Designing a nanobody against a protein adenylyltransferase

The target is a protein adenylyltransferase, a type of enzyme that attaches AMP to proteins.

Its sequence, which may cover just one domain: MEDLKKIIVPVLRRYGVRRAAVFGSFARGEAREDSDLDIIVEFEEGRSLLDLAGLKVELEDVLGRRVDVVTYGSLHPLLRERVLKEEKRIL

The binder is a nanobody (VHH) that starts as: QVQLVESGGGLVQPGGSLRLSCAASGFPFDIYRMSWVRQAPGEGFEWVSSILRGEPVQDGDSAKGRFTTSRDDAKNTLYLQMSNLQPEDTGVYYCATGLNRKRPGSGRSWGQGTQVTVSS

A model of the two together, with the target as the first chain:
Amino acid sequence: MEDLKKIIVPVLRRYGVRRAAVFGSFARGEAREDSDLDIIVEFEEGRSLLDLAGLKVELEDVLGRRVDVVTYGSLHPLLRERVLKEEKRIL
Amino acid sequence: QVQLVESGGGLVQPGGSLRLSCAASGFPFDIYRMSWVRQAPGEGFEWVSSILRGEPVQDGDSAKGRFTTSRDDAKNTLYLQMSNLQPEDTGVYYCATGLNRKRPGSGRSWGQGTQVTVSS
Repeated sequence: MEDLKKIIVPVLRRYGVRRAAVFGSFARGEAREDSDLDIIVEFEEGRSLLDLAGLKVELEDVLGRRVDVVTYGSLHPLLRERVLKEEKRIL
Repeated sequence: QVQLVESGGGLVQPGGSLRLSCAASGFPFDIYRMSWVRQAPGEGFEWVSSILRGEPVQDGDSAKGRFTTSRDDAKNTLYLQMSNLQPEDTGVYYCATGLNRKRPGSGRSWGQGTQVTVSS
């Protein structure tokens, strides 16, 4: 987790992310070699869907794996509680 | 811009050794997963190895026991030390970013490659 933060946080800051956490298999300690990385983020004001797309592309380039990036505002209400329970803060 | 430049290829006899280098620029090299990929003439890409900070080096079947992948983050350079080379190791060797090892042609940035020829 600490090594992952050292890799990801610099990228997140360049894209204007002010809060971020991992969830899913990485947060549960169940990630495999081929597991997707699930990240939930909050952008600073003035950021757009282009920033979200760019962040995903760069994280995938950096890590060499699929990365799913969502925002707190995009979570379906039924899933919100589960994600917030399991998330591990990285930024 | 991302730039990757491989070097160190050449002609060697079976059983010989070569050390390949990949000089990188235009990106924060120290946080990137770097991979070696090779391609024999007329064939698809084969994943050779990957290295990411904080993880053990991942070796493909062709590399295990014969090839050692390393990096020098101060010099922005990726290395592949090859030993006991055989004719089937002949091909063009590339360094790449963004590569999924299960889809070796999936890299986002690639060098031009360096030719390795092992002749019997």

Numbering runs sequentially along each chain, with no antibody scheme. The site on the target combines hydrophobic helix residues, including I7, V57, V62 and L63, with acidic ones: E58 and D61 in a helix, E33 and D34 in a loop. All structures and outcomes here are computed predictions, not measurements.

1. The binder's Y32, in CDR1, hydrogen-bonds to the target's E58 and rests against D61 and V62. If we swap in Y32W, does the modelled binder hold on any differently? Yes, it is predicted to lose much of its hold. The variant has no reliable placement on the target, perhaps because tryptophan is too bulky for the space tyrosine fills. The starting design remains the current lead.

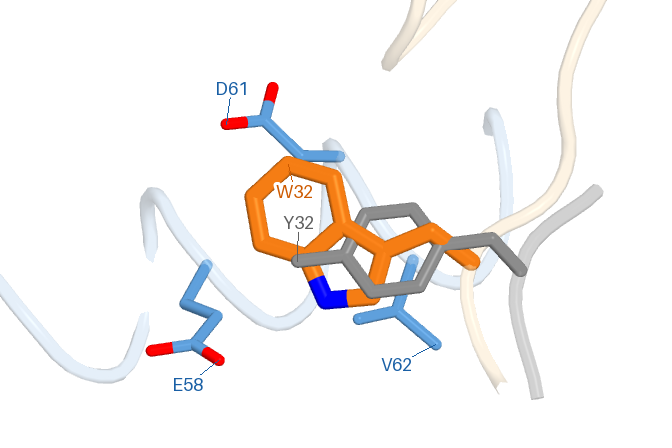
Y32W beside target residues E58, D61 and V62, with the old side chain in gray, the new one in orange and the target's residues in blue. Dashes in these pictures mark polar contacts in a single prediction; the description keeps to bonds found in a majority of the models.

2. The binder's L99, in CDR3, only grazes the target's G64. What would you expect L99A to do to binding strength, if anything? Probably weaken it greatly, according to the prediction, so leucine stays. No trustworthy complex emerges. So faint a contact does not explain the loss, though a side chain larger than alanine may help support the CDR3 loop.

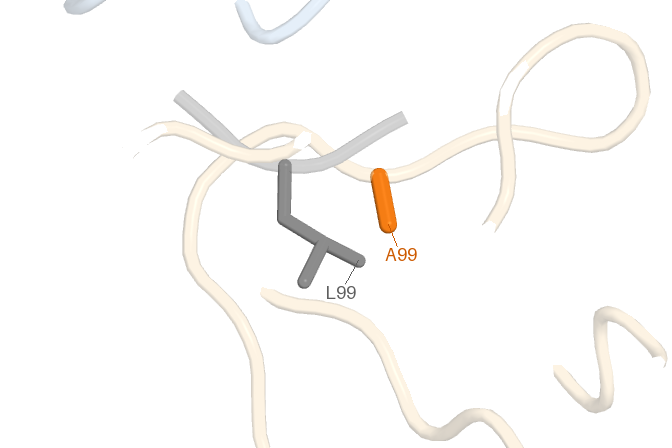
L99A, with no target residue near enough to be drawn.

3. The binder's R101, in CDR3, lies against the target's E33 and forms a salt bridge with it. Does R101E lose or gain affinity relative to the current lead? It loses a great deal of predicted affinity and is set aside. Its position on the target becomes uncertain. The likely cause is the charge reversal, which turns attraction into repulsion beside an acidic loop.

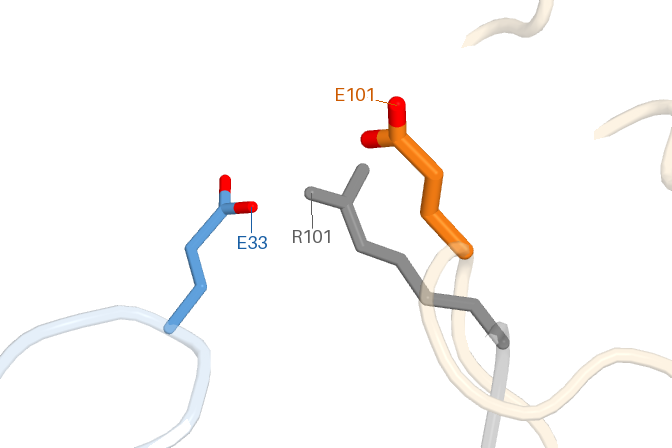
R101E and the target's E33.

4. The binder's S106, in CDR3, has no consistent contact with the target. Is S106D worth pursuing? Not for binding, which is predicted to be about the same, so serine stays. Aspartate finds no lasting partner either, which suggests that the added charge sits too far from the interface to matter.

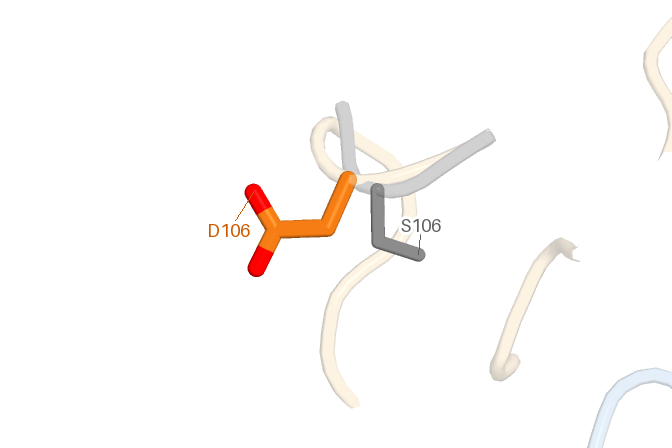
S106D, with no target residue within drawing range.

5. The binder's I31, in CDR1, makes a hydrophobic contact with the target's I7. How should I31P rank against the current lead in binding? Far below it, by prediction, and the change is dropped. The variant cannot be placed with confidence. Proline probably gives up the fit against I7, and its ring may also force an awkward backbone shape on CDR1.

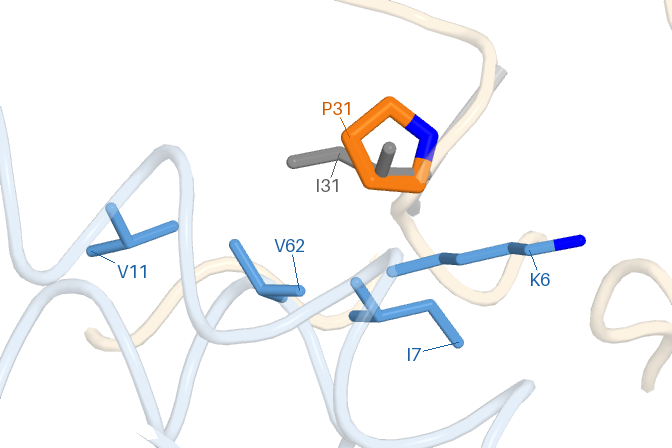
I31P laid onto the earlier design's pose, with target residues K6, I7, V11 and V62.

6. True or false: I31A, which shortens the same binder side chain next to the target's I7, strengthens binding? False; predicted binding gets much weaker, and isoleucine stays. Again there is no dependable bound arrangement. Alanine lacks proline's backbone restriction, so the simplest reading of both results is that the contact needs isoleucine's hydrophobic bulk.

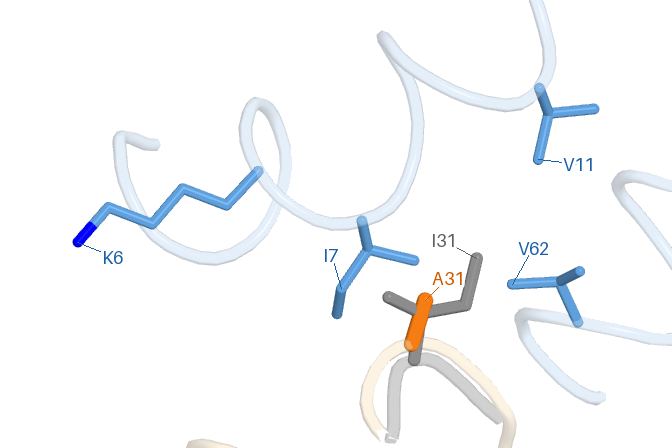
I31A among target residues K6, I7, V11 and V62.

7. If we swap in L99V, at the CDR3 position where leucine brushes the target's G64, does the modelled binder hold on any differently? Yes, it is predicted to hold on better, and this variant becomes the current lead. Valine's contact with G64 is just as marginal, so the contacts do not explain the gain. Its branching close to the backbone might steady CDR3 in a way that neither leucine nor alanine does.

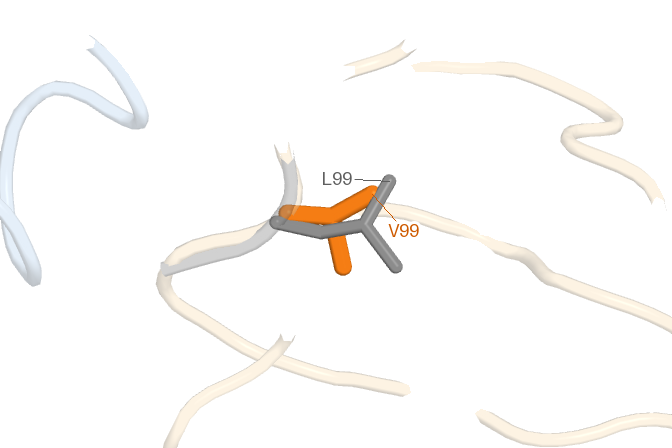
L99V, with no target residue close enough to appear.

8. In the current lead, K102 of CDR3 leans on the target's D34 and forms a salt bridge with it. What would you expect K102Y to do to binding strength? Probably weaken it, the prediction says, so lysine is kept. Tyrosine hydrogen-bonds to the target's E33 instead, and the binder's R33 no longer sits near the target's similarly charged R65. Apparently neither makes up for losing a positive charge at this acidic loop.

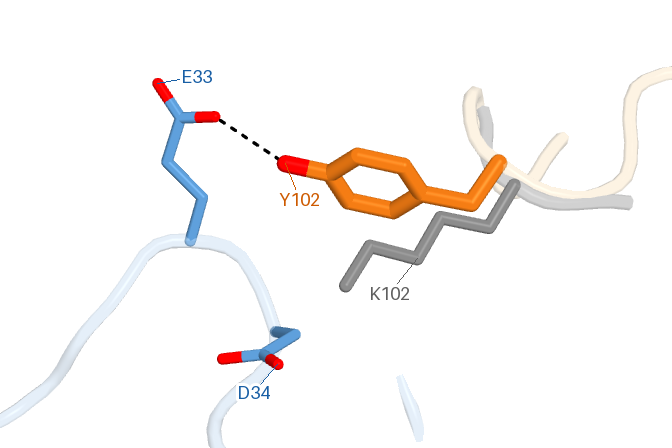
K102Y with the target's E33 and D34.

9. The binder's L52, in CDR2, sits against the target's I7. Does L52Y lose or gain affinity relative to the current lead? Its computed affinity falls sharply, and it is not carried forward. No convincing placement is found, possibly because a large, rigid ring cannot fit beside the helix bearing I7.

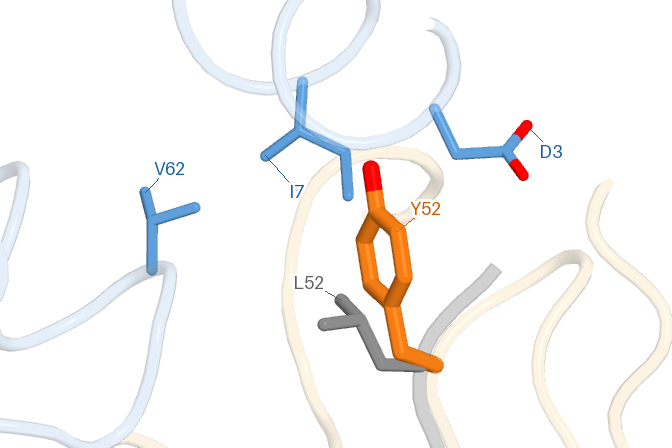
L52Y laid onto the earlier design's pose, with target residues D3, I7 and V62.

10. Is L52Q, which replaces that same leucine beside the target's I7 with a polar residue, worth pursuing? Yes, it is predicted to bind better, and it joins L99V in the current lead. Glutamine keeps the contact with I7 and adds a hydrogen bond to the backbone of the target's V62. Slimmer and more flexible than tyrosine, it seems to fit the space while offering a polar tip that leucine lacks.

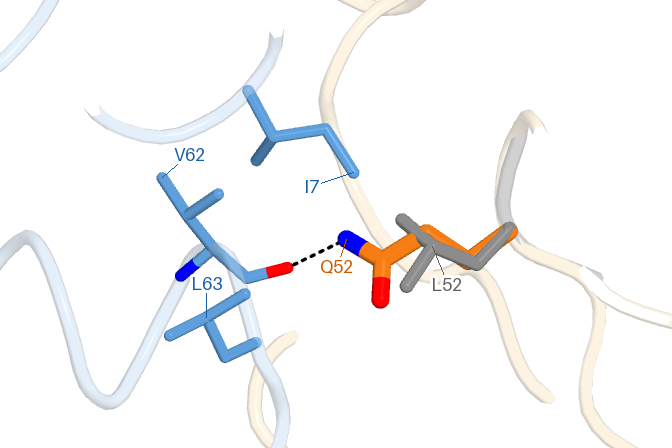
L52Q with target residues I7, V62 and L63.

11. In the current lead, Y32 still rests on the target's D61 and V62, though without its earlier hydrogen bond to E58. How should Y32I rank against that design? Far below it in predicted binding, so tyrosine stays. The variant settles into no reliable position. A short, branched side chain probably cannot reproduce the broad, flat contact of a ring.

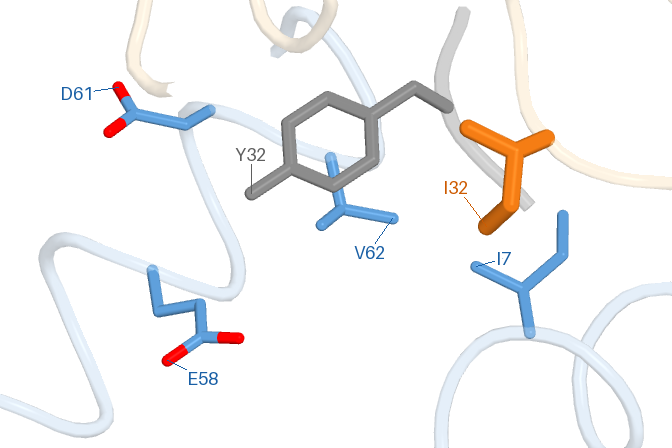
Y32I with target residues I7, E58, D61 and V62.

12. The current lead's R53, in CDR2, hydrogen-bonds to the backbone of the target's K6. True or false: R53T strengthens binding? False; modelled binding gets much weaker, and the change is discarded. Threonine makes no persistent contact with the target, most likely because it is too short to reach the helix.

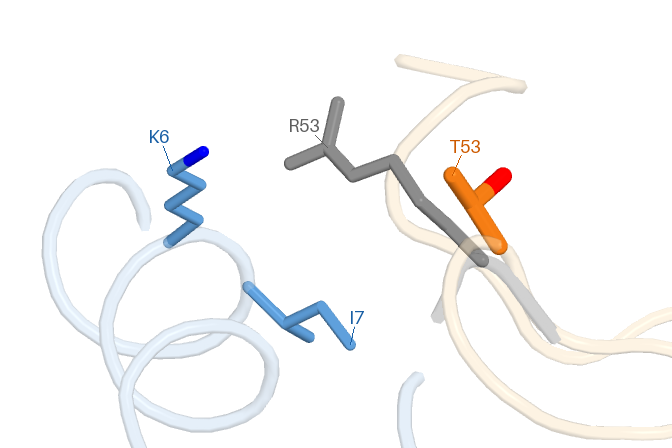
R53T with the target's K6 and I7.

13. If we swap in Y32L, putting leucine where the binder's ring meets the target's D61 and V62, does the modelled hold change? Yes, it is predicted to loosen greatly, and the current lead stands. The bound arrangement is uncertain, as with isoleucine, suggesting that hydrophobic character alone is not enough here.

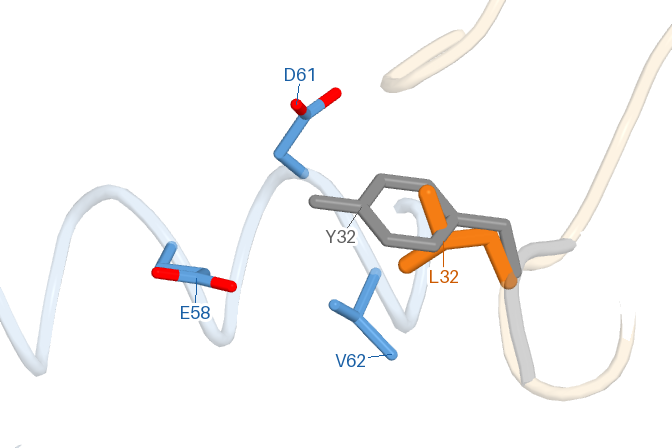
Y32L laid onto the earlier design's pose, with target residues E58, D61 and V62.

14. What would you expect Y32W to do now that the binder carries L99V and L52Q, with its tyrosine lying against the target's D61 and V62? Probably weaken binding severely, as predicted before, so it is again left out. There is still no credible complex. The intervening changes do not appear to make room for the larger ring system.

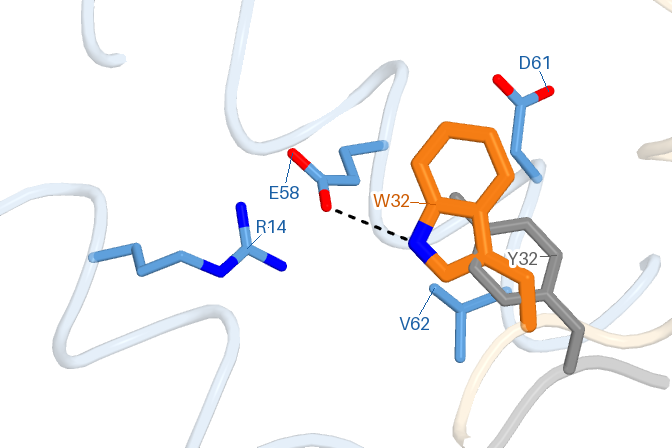
Y32W with target residues R14, E58, D61 and V62.

15. Y32H puts a smaller ring where the binder's tyrosine touches the target's D61 and V62. Does it lose or gain affinity? It loses predicted affinity and is not kept, though the drop is milder than for the earlier replacements here. Histidine retains the contacts with D61 and V62 and hydrogen-bonds to D61. A single aromatic ring seems to preserve the fit, although this smaller, more polar one may cover the surface less well.

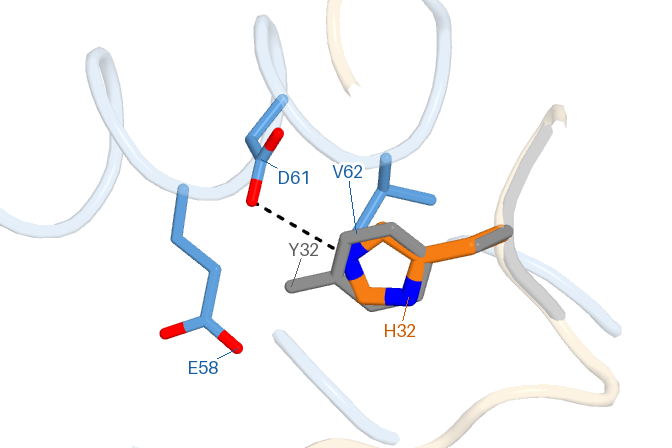
Y32H with target residues E58, D61 and V62.

16. The binder's G98, in CDR3, uses its backbone to hydrogen-bond with the target's D61, including that residue's own backbone. Is G98R worth pursuing? No, it is expected to bind far worse, and glycine stays. The variant has no well-defined position on the target. Backbone pairing requires a close approach, which a long side chain may block, and the loop may also need glycine's flexibility.

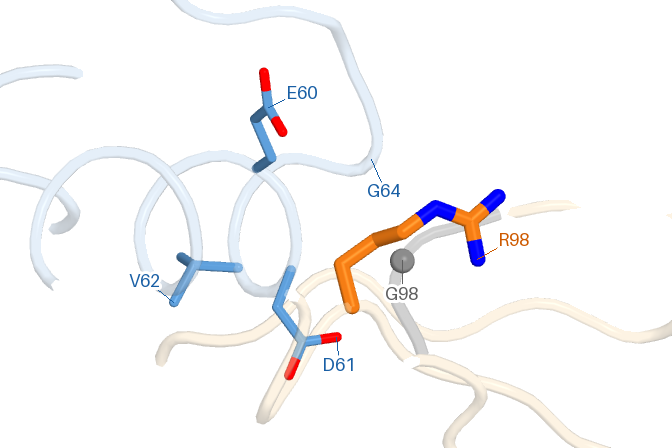
G98R laid onto the earlier design's pose, with target residues E60, D61, V62 and G64.

17. Y32G removes the binder side chain that covers the target's D61 and V62. How should it rank against the current lead? Far below it in computed binding, so tyrosine is retained. No secure placement results. Glycine presumably leaves that helix surface uncovered and may make CDR1 floppier too.

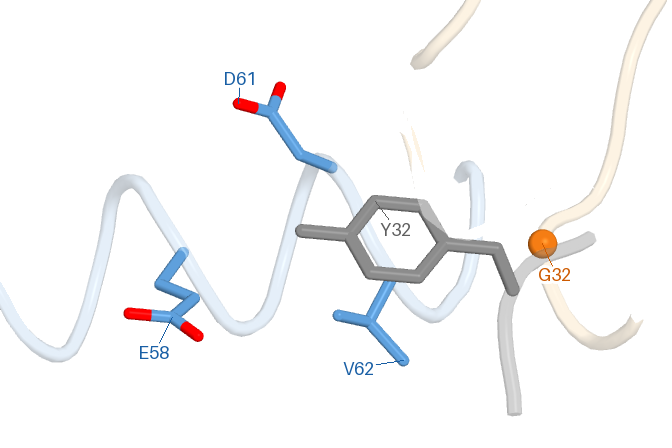
Y32G with target residues E58, D61 and V62.

18. True or false: R53M, which replaces the CDR2 arginine that hydrogen-bonds to the backbone of the target's K6, strengthens binding? True, predicted binding improves, and the change enters the current lead. Methionine gives up the hydrogen bond and lies against the target's K6 and I7. It plausibly has the reach that threonine lacks, while offering a hydrophobic surface and avoiding arginine's positive charge near a lysine.

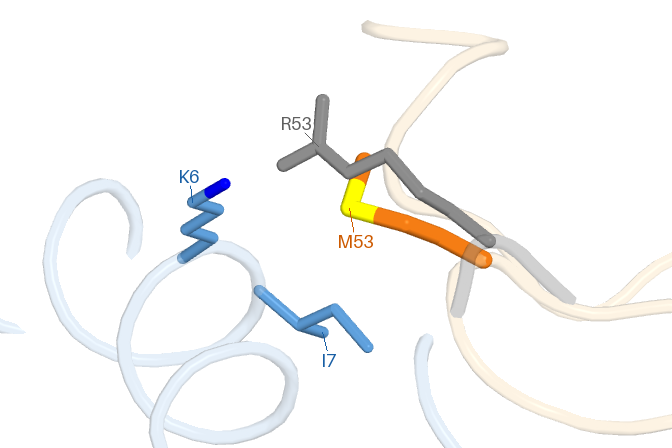
R53M with the target's K6 and I7.

The best design overall carries L52Q, R53M and L99V, and is predicted to bind far better than the starting nanobody, with a confidently modelled interface.

Its sequence: QVQLVESGGGLVQPGGSLRLSCAASGFPFDIYRMSWVRQAPGEGFEWVSSIQMGEPVQDGDSAKGRFTTSRDDAKNTLYLQMSNLQPEDTGVYYCATGVNRKRPGSGRSWGQGTQVTVSS

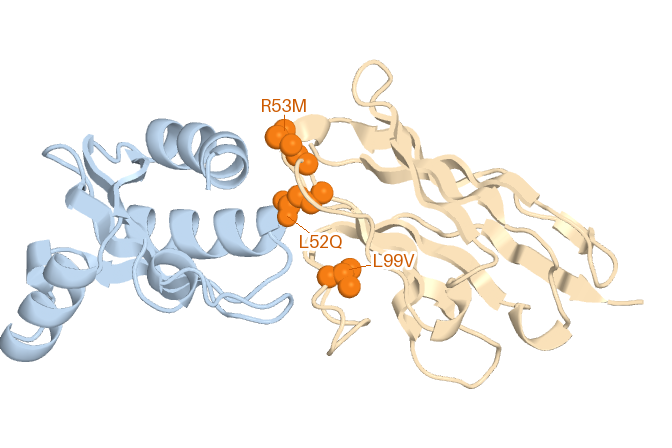
The whole final complex, with the target in pale blue, the binder in pale orange and the side chains changed by L52Q, R53M and L99V as orange spheres.

What, then, does this target want from a binder? Around the target's K6 and I7, the predictions favor side chains that can lie along the helix: isoleucine at binder position 31, methionine at 53, and glutamine at 52, which also reaches the backbone of the target's V62. Over the target's D61 and V62 they favor a single aromatic ring at position 32, with tyrosine ahead of every replacement tried, and glycine at 98 for close backbone pairing. Facing the acidic E33 and D34, they favor positive charges at binder positions 101 and 102. Valine is preferred at 99, although it hardly meets the target.

Other binder residues contribute to the modelled interface but are untested: R33 hydrogen-bonds to the backbone of the target's V62 and L63, T97 hydrogen-bonds to D61, and R108 rests against V57 and D61.

On the binder, the predictions argue against alanine or proline at 31, enlarging or removing the ring at 32, tyrosine at 52, threonine at 53, arginine at 98, alanine at 99, and giving up the positive charges that face the target's acidic loop.